Side chains at the interface between a nanobody and a DUF7674 domain protein

The target is a DUF7674 domain-containing protein, and the sequence here may be only one domain of it. The binder is a nanobody, a single antibody domain that usually grips its target with three loops: CDR1, CDR2 and CDR3.

Target sequence: MNNTLKEYLSYFFILSNEIEILLNEFEHEWGEDEDPPYIFLFSKVGKVIANNISYCDDKERLEIFSHIESGINSGDEYLSTAVATGLIEALVNTSDGNPELWDRIEDYLGTESKKYALAWKNFGQ

Starting binder sequence: QVQLQESGGGLVQPGGSLRLSCAASGRIFGIGLASWFRQAPGKEREFVAVAIFVFGDTFYADSVQGRFTVSRDDAKNTVYLQMNSLKPEDTAVYYCAILARTPDTSFNLYWGQGTQVTVSS

Backbone model:
Amino acid sequence: MNNTLKEYLSYFFILSNEIEILLNEFEHEWGEDEDPPYIFLFSKVGKVIANNISYCDDKERLEIFSHIESGINSGDEYLSTAVATGLIEALVNTSDGNPELWDRIEDYLGTESKKYALAWKNFGQ
Amino acid sequence: QVQLQESGGGLVQPGGSLRLSCAASGRIFGIGLASWFRQAPGKEREFVAVAIFVFGDTFYADSVQGRFTVSRDDAKNTVYLQMNSLKPEDTAVYYCAILARTPDTSFNLYWGQGTQVTVSS
């Protein structure tokens, strides 16, 4: 796995053990492939974040979504794309049909994160 | 139900070209993302390419960069992988994955069954 992406995702391990399990399963499935499908891993992580955000306080939410914003603005093309597409799409998708969850997510999204989230939310509508 | 059908595989000589197709059947509003993967015998599945149609971005594995191109035909709900300058190392079963929105759900990820590409003299 790319060390930059692995280090970035390790930030979320404190949110749920499930995220570390996902990373380990991904490494086993794709092994030492040159270019694993990181977007799909980030999608699974985004789903876990969305499912756990209600158990976080305001400080924790601000920190989580600030980290998401920093990934988009990182200047690393793979990382920013994986966040904007995989992780952000999963936040939107998981909140579908749950306006209370969406409001909580939207309230904490940074500027670039919200741009991508609204693009996903409005696509095909 | 959305179902994917890959086609366009086959036997080709080194240096040749093939175009793979991944056609979605069923009711979809659009394809937000399409990805191609491949698996050679005895090897793990590897990423080939992804096109993120929502934003117009595409990314390729280093081993195929400059040789392969992802595109789509929205009228046919079909995604393509154009493969040029093929090498024996490109021999594999190729799979497509499509993230598509349906009338009943937000986005869902769908996988195809795979199509064989063999690059050999």
């Amino acid at each position: 796995m790319n060390n930059t992406l692995k280090e970035y995702l390790s930030y979320f391990f404190i949110l749920s053990n499930e995220i570390e399990i996902l990373l380990n399963e991904f490494e086993h499935e794709w092994g030492e492939d040159e270019d694993p499908p990181y977007i799909f891993l980030f999608s699974k992580v985004g789903k876990v974040i969305a499912n756990n955000i209600s158990y976080c306080d305001d400080k924790e939410r601000l920190e989580i979504f600030s980290h998401i914003e920093s990934g988009i603005n990182s200047g690393d093309e793979y990382l920013s794309t994986a966040v904007a597409t995989g992780l952000i799409e999963a936040l939107v998708n998981t909140s579908d049909g749950n306006p209370e969850l969406w409001d909580r997510i939207e309230d904490y999204l940074g500027t670039e994160s919200k741009k991508y989230a609204l693009a996903w939310k409005n696509f095909g509508q | 139900q959305v179902q994917l059908q890959e086609s366009g595989g086959g036997l080709v000589q080194p240096g040749g070209s093939l175009r793979l197709s991944c056609a979605a059947s069923g009711r979809i509003f659009g394809i937000g993302l399409a990805s191609w993967f491949r698996q050679a015998p005895g090897k793990e599945r590897e990423f080939v390419a992804v096109a993120i149609f929502v934003f117009g971005d595409t990314f390729y594995a280093d081993s195929v960069q400059g040789r392969f191109t992802v595109s789509r035909d929205d009228a046919k709900n079909t995604v393509y992988l154009q493969m040029n300058s093929l090498k024996p190392e490109d021999t594999a079963v190729y799979y497509c994955a499509i993230l598509a929105r349906t009338p009943d759900t937000s986005f869902n990820l769908y996988w195809g069954q795979g199509t064989q590409v063999t690059v050999s003299s």

Binder positions are counted straight along this chain, not in an antibody numbering scheme. CDR1 lies around positions 26 to 35, CDR2 around 50 to 59, and CDR3 around 98 to 110. As for how the starting design sits, the model cannot place it on the target with confidence, so no starting contact can be trusted. All structures and binding changes below are computed by a model; none has been measured.

Each candidate alters the baseline, meaning the best design so far. Try answering each question before reading on.

1. Can you tell me whether replacing F with L at position 55 in CDR2, S with T at position 106 in CDR3 and F with Y at position 107 in CDR3 improves or worsens binding to the target? Prediction: it worsens it, and the baseline stays. None of the three positions has a reliable contact before or after, so the contacts give no reason, and the joint test cannot say which replacement matters.

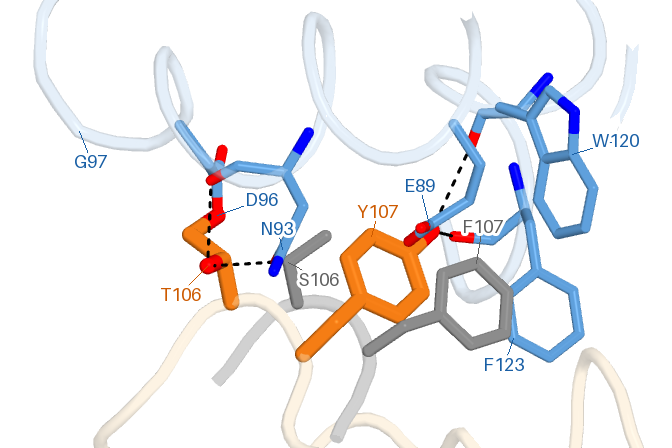
F to Y at position 107 and S to T at position 106, old side chains gray and new ones orange, near target residues E89, N93, W120 and F123 in blue. Each close-up shows one of several predicted models, with close polar atoms joined by dashes; the text follows the consensus of the predictions, so the two can differ.

2. I'd welcome your opinion on whether V to P at position 54, in CDR2, pushes the affinity of the binder up or down. Prediction: down, so the baseline is kept. Proline is more rigid than valine, but neither residue is confidently placed against the target, and the cause stays open.

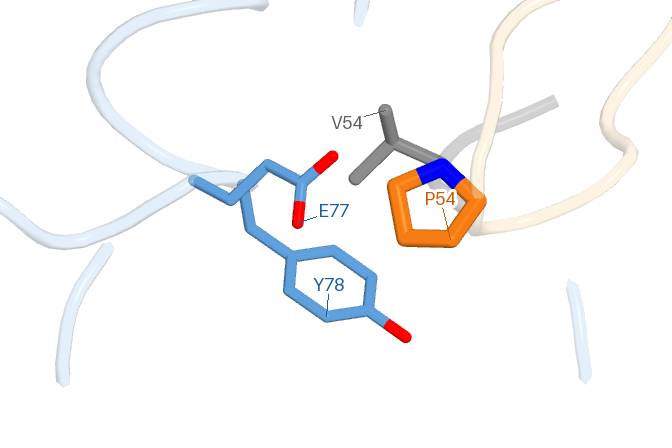
V to P at position 54, with the old binder laid onto the new pose, near target residues E77 and Y78.

3. What's the binding outcome of R to L at position 101, in CDR3? Prediction: a reduction, and the baseline is unchanged. The replacement trades a long, positively charged side chain for a shorter, greasy one. With no dependable contact in either version, the model does not show what the arginine was doing.

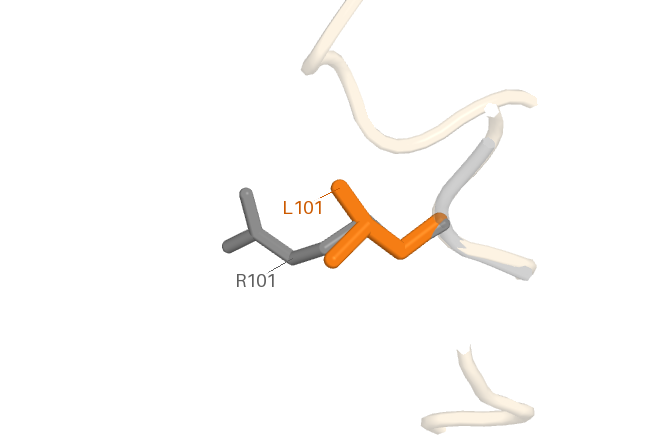
R to L at position 101, with the old binder laid onto the new pose and no target residue close enough to be drawn.

4. What happens to binding in the variant with G to A at position 32 and L to Y at position 33, both in CDR1, and D to R at position 57 in CDR2? Prediction: it goes up, by a large margin, and this candidate becomes the baseline. The three positions now have modelled contacts. A32 rests against the target's W120 and F123, Y33 lies on I39, F40 and T85, and R57 hydrogen-bonds to S80 and T81. An aromatic ring plausibly suits the greasy I39 and F40, but the three replacements share the credit.

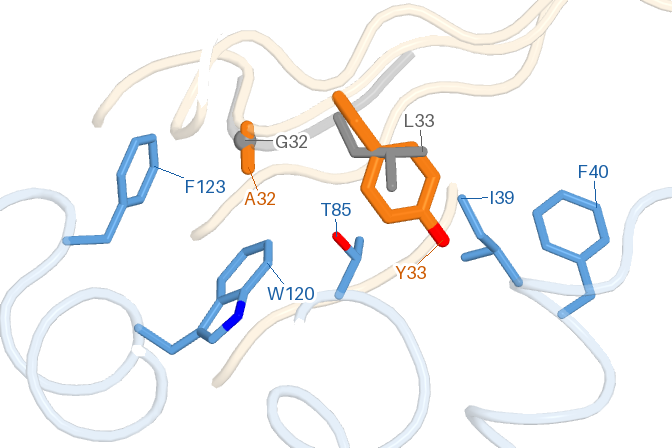
L to Y at position 33 and G to A at position 32, near target residues I39, F40, T85, W120 and F123.

5. Tell me whether F to S at position 29, in CDR1, leaves the binder binding the target better or worse than the running best. Prediction: worse, and the baseline stays. F29 sits against the target's G124, and the much smaller S29 still reaches it. Elsewhere, the binder's L109 and W111 lose their contacts with the target's F40, which may account for some of the drop.

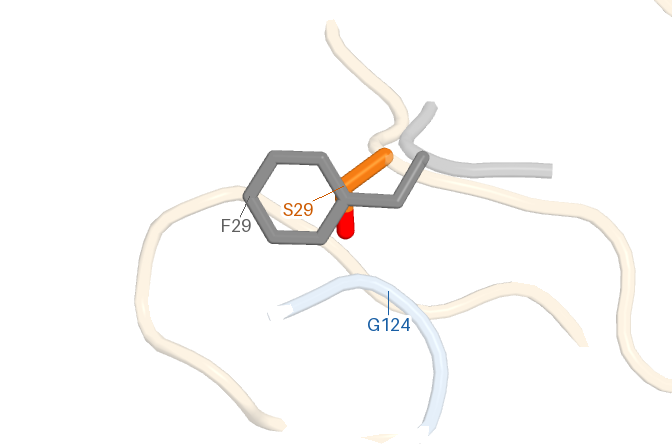
F to S at position 29, near target residue G124.

6. Should I expect L to D at position 99, in CDR3, to leave binding to the target intact, or change it? Prediction: change it, much for the better, and D99 joins the baseline. This is a puzzle. L99 packs against the target's E89 and W120, while D99 gives up that packing and places a negative charge near the equally negative E89. The listed contacts argue against the gain and do not explain it.

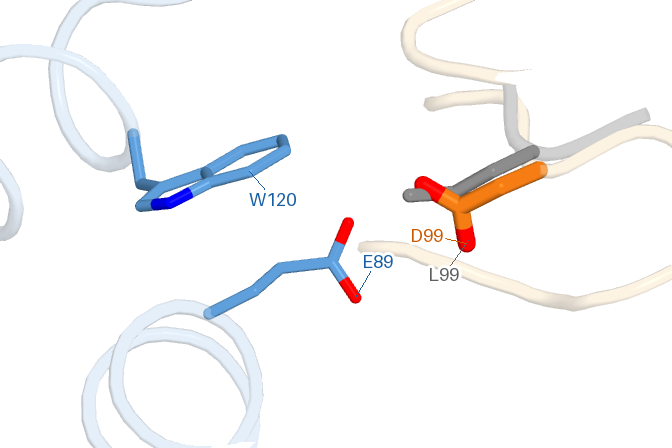
L to D at position 99, near target residues E89 and W120.

7. Can you tell me whether F to S at position 29, now tried alongside D99, improves or worsens binding to the target? Prediction: neither; it looks neutral, and the baseline keeps F29. Both side chains again touch G124. Since the same replacement looked harmful before D99 arrived, its effect seems to depend on the rest of the binder.

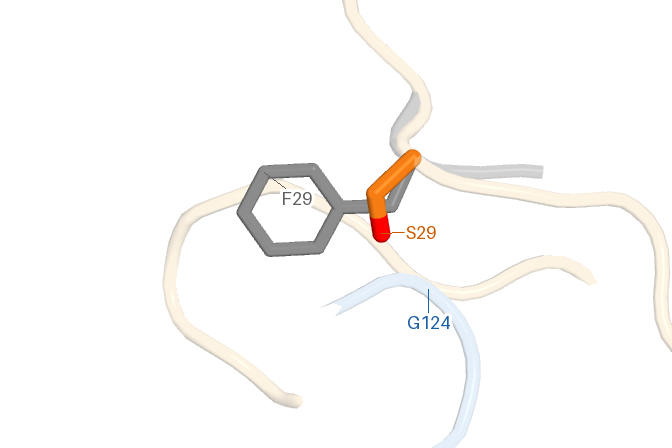
F to S at position 29 in the binder carrying D99, near target residue G124.

8. I'd welcome your opinion on whether Y to D at position 33, in CDR1, pushes the affinity of the binder up or down. Prediction: down, and steeply, so the baseline keeps Y33. The tyrosine covers the target's I39 and T85, whereas D33 has no confident placement. A short, charged side chain is probably a poor partner for a greasy residue such as I39.

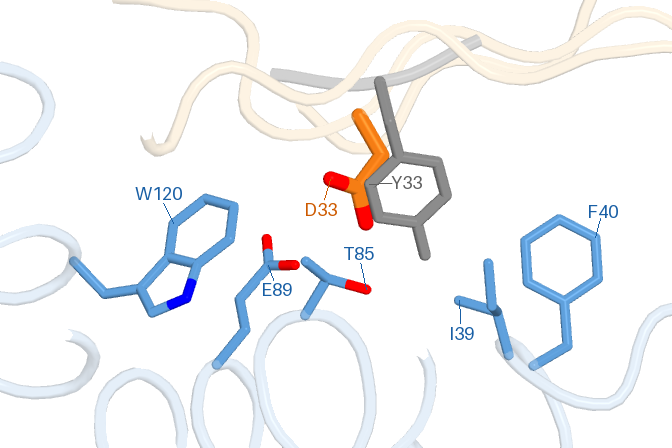
Y to D at position 33, near target residues I39, F40, T85, E89 and W120.

9. What's the binding outcome of D to N at position 99, in CDR3? Prediction: a reduction, and D99 stays in the baseline. On paper, N99 looks friendlier: it removes the negative charge beside the target's E89 and forms a hydrogen bond to it, while the binder's Y33 gains contact with F40. The contacts therefore do not explain the loss.

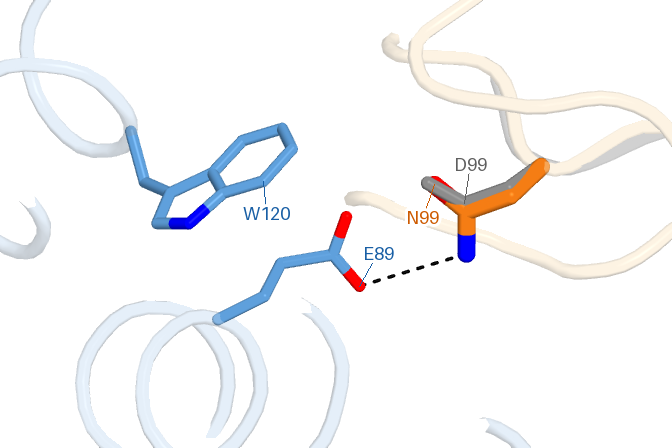
D to N at position 99, near target residues E89 and W120.

10. What happens to binding in the variant with F to S at position 29 and Y to F at position 33, both in CDR1, and R to P at position 57 in CDR2? Prediction: it stays about where it is, and the baseline is kept. S29 still meets G124, and F33 still covers I39 and T85 while adding F40. P57 swaps the hydrogen bond to T81 for a light touch on E77 and T81. The ring at position 33 probably preserves the greasy contact, though effects of the three could cancel.

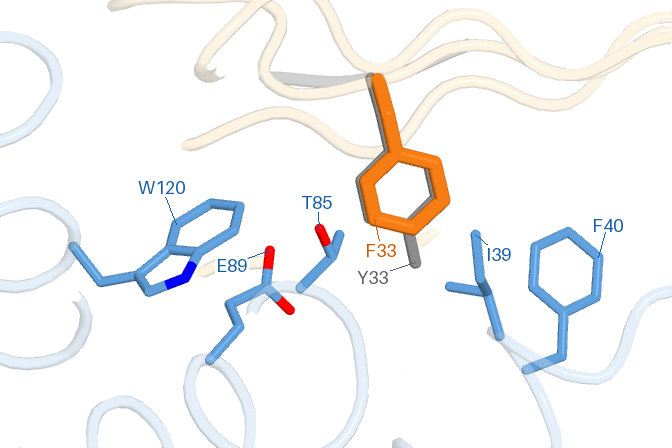
Y to F at position 33, in the candidate also carrying S29 and P57, near target residues I39, F40, T85, E89 and W120.

11. Tell me whether R to L at position 57, in CDR2, leaves the binder binding the target better or worse than the running best. Prediction: neither; binding looks about equal, and the baseline keeps R57. The arginine's hydrogen bond to the target's T81 gives way to a slight touch from L57, and the binder's I52 loses contact with T85. That hydrogen bond seems to contribute little by itself here.

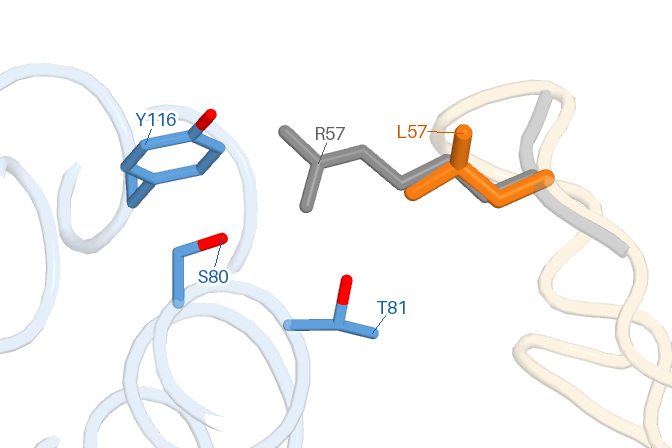
R to L at position 57, near target residues S80, T81 and Y116.

12. Should I expect V to P at position 54, in CDR2, to leave binding to the target intact, or change it, now that the baseline has changed? Prediction: change it, for the better, and P54 enters the baseline. Valine and proline both pack against the target's W120 and F123, and the binder's Y33 also gains F40. Proline's compact, greasy side chain fits these aromatic neighbors, but similar contacts leave the gain only partly explained.

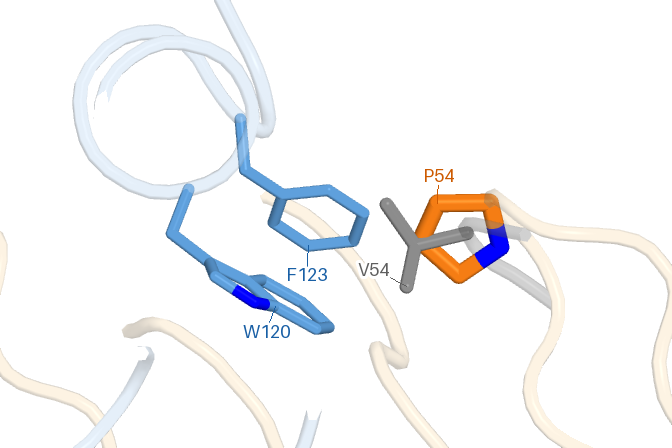
V to P at position 54, in the binder carrying Y33 and D99, near target residues W120 and F123.

13. Can you tell me whether S to T at position 106, in CDR3, improves or worsens binding to the target? Prediction: neither; it looks neutral, and S106 stays in the baseline. Both side chains only graze the target's N93 and D96. Threonine keeps serine's hydroxyl and adds one methyl group, a small change at a lightly used spot.

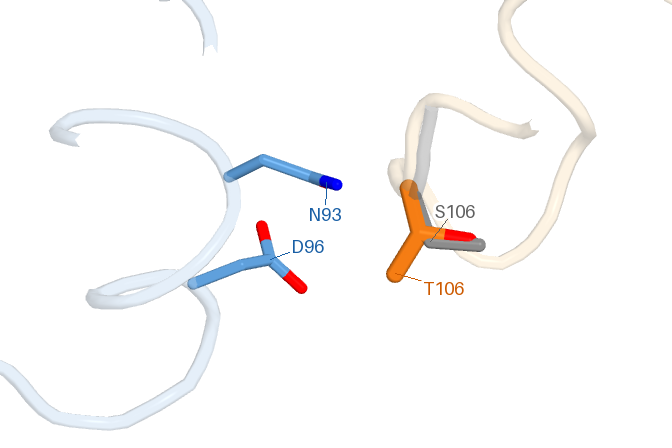
S to T at position 106, near target residues N93 and D96.

14. I'd welcome your opinion on whether R to P at position 57, in CDR2, pushes the affinity of the binder up or down. Prediction: down, by a large margin, so R57 remains in the baseline. P57 leaves T81 and packs on Y78 instead. Elsewhere, the binder's A32 loses F123 and T105 loses its hydrogen bond to D96, though V50 gains I39. Because L57 was tolerated earlier, losing the T81 bond is unlikely to be the whole story; the wider rearrangement may matter more.

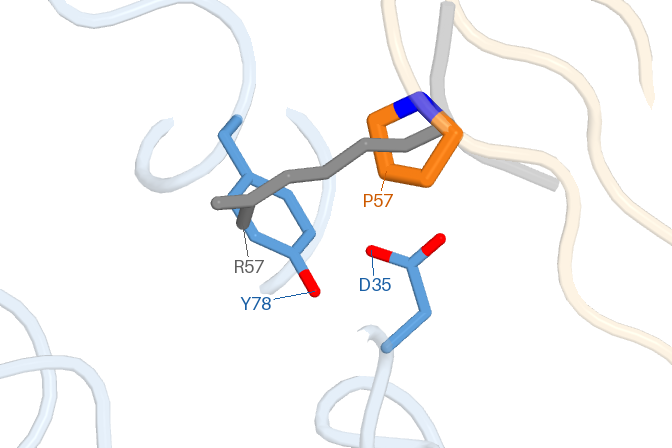
R to P at position 57, with the old binder laid onto the new pose, near target residues D35 and Y78.

15. What's the binding outcome of D to W at position 99, in CDR3? Prediction: a large reduction, and the baseline keeps D99. The aspartate sits near the target's E89, while W99 has no confident placement. The bulk of tryptophan may be hard to fit where a small side chain sat, though no contact shows this directly.

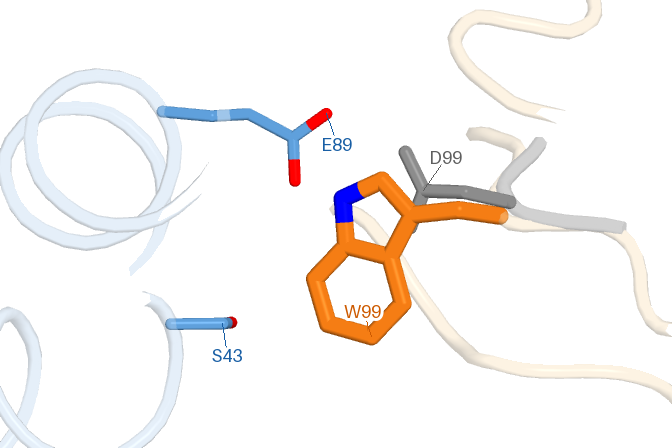
D to W at position 99, with the variant laid onto the earlier design's pose, near target residues S43 and E89.

16. What happens to binding in the variant with I to E at position 52, in CDR2? Prediction: it goes down sharply, and I52 stays in the baseline. The isoleucine packs among the target's I39, T81, T85 and W120. E52 keeps only a hydrogen bond to T85, which probably cannot repay the cost of putting a charge among greasy neighbors.

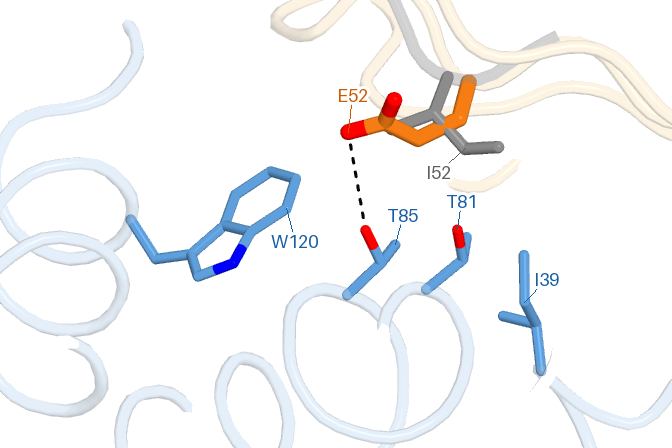
I to E at position 52, near target residues I39, T81, T85 and W120.

17. Tell me whether T to L at position 105, in CDR3, leaves the binder binding the target better or worse than the running best. Prediction: neither; binding looks about equal, and T105 is retained. The threonine's hydrogen bond to the target's D96 disappears, and L105 packs on Q125 instead. One modest contact seems to stand in for another.

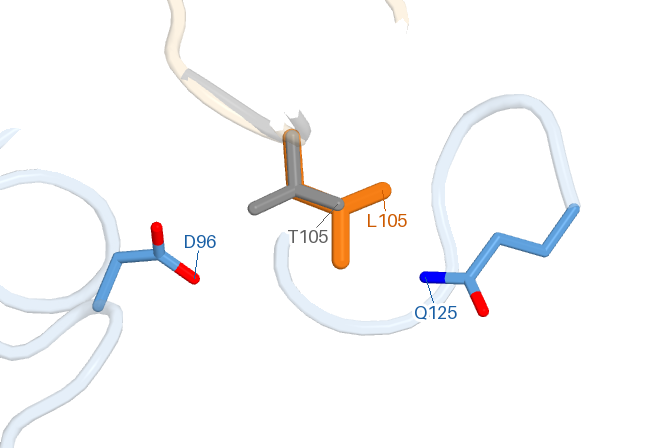
T to L at position 105, near target residues D96 and Q125.

The overall best is the candidate that added P54. It differs from the start by A32, Y33, P54, R57 and D99, and its predicted binding is far better. The model now places it on the target with confidence.

Final binder sequence: QVQLQESGGGLVQPGGSLRLSCAASGRIFGIAYASWFRQAPGKEREFVAVAIFPFGRTFYADSVQGRFTVSRDDAKNTVYLQMNSLKPEDTAVYYCAIDARTPDTSFNLYWGQGTQVTVSS

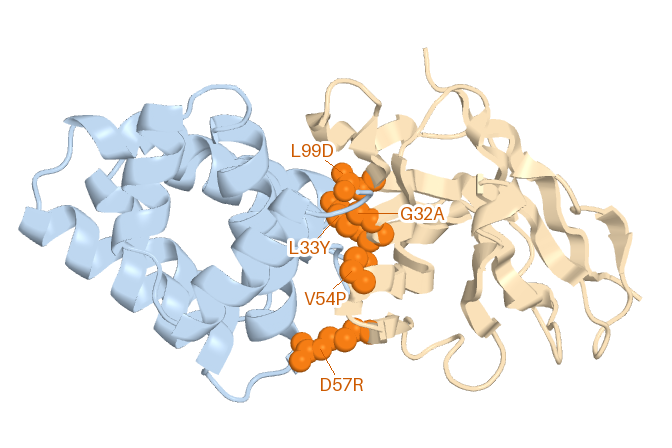
The whole final complex, with the target pale blue, the binder pale orange and the side chains that differ from the start shown as orange spheres.

What does this target want from a binder? The predictions favor greasy and aromatic side chains over its own greasy surface. Position 33 wants an aromatic ring over I39, F40 and T85; tyrosine serves, phenylalanine appears tolerated in a joint test, and aspartate is strongly disfavored. Position 52 wants a greasy side chain such as isoleucine, not glutamate. Around W120 and F123, the final model uses A32, P54, F55 and F107, with proline at 54 favored only once the other changes are in place.

The target also offers charge. In the final model, the binder's R45 forms a salt bridge with E29, and the R101 side chain hydrogen-bonds to the backbone of W120, K121 and F123. Keeping arginine at 101 is sensible, though its only test came before a confident pose existed.

Position 99 favors aspartate over leucine, asparagine and tryptophan, despite the nearby E89, for reasons the contacts do not reveal. Position 57 accepts arginine or leucine, while proline is risky, since its effect changes with its surroundings. Positions 105 and 106 look forgiving of the swaps tried, and serine at 29 is acceptable only in some backgrounds. Above all, avoid burying a charge against I39 and its neighbors, and retest a replacement when the design around it changes.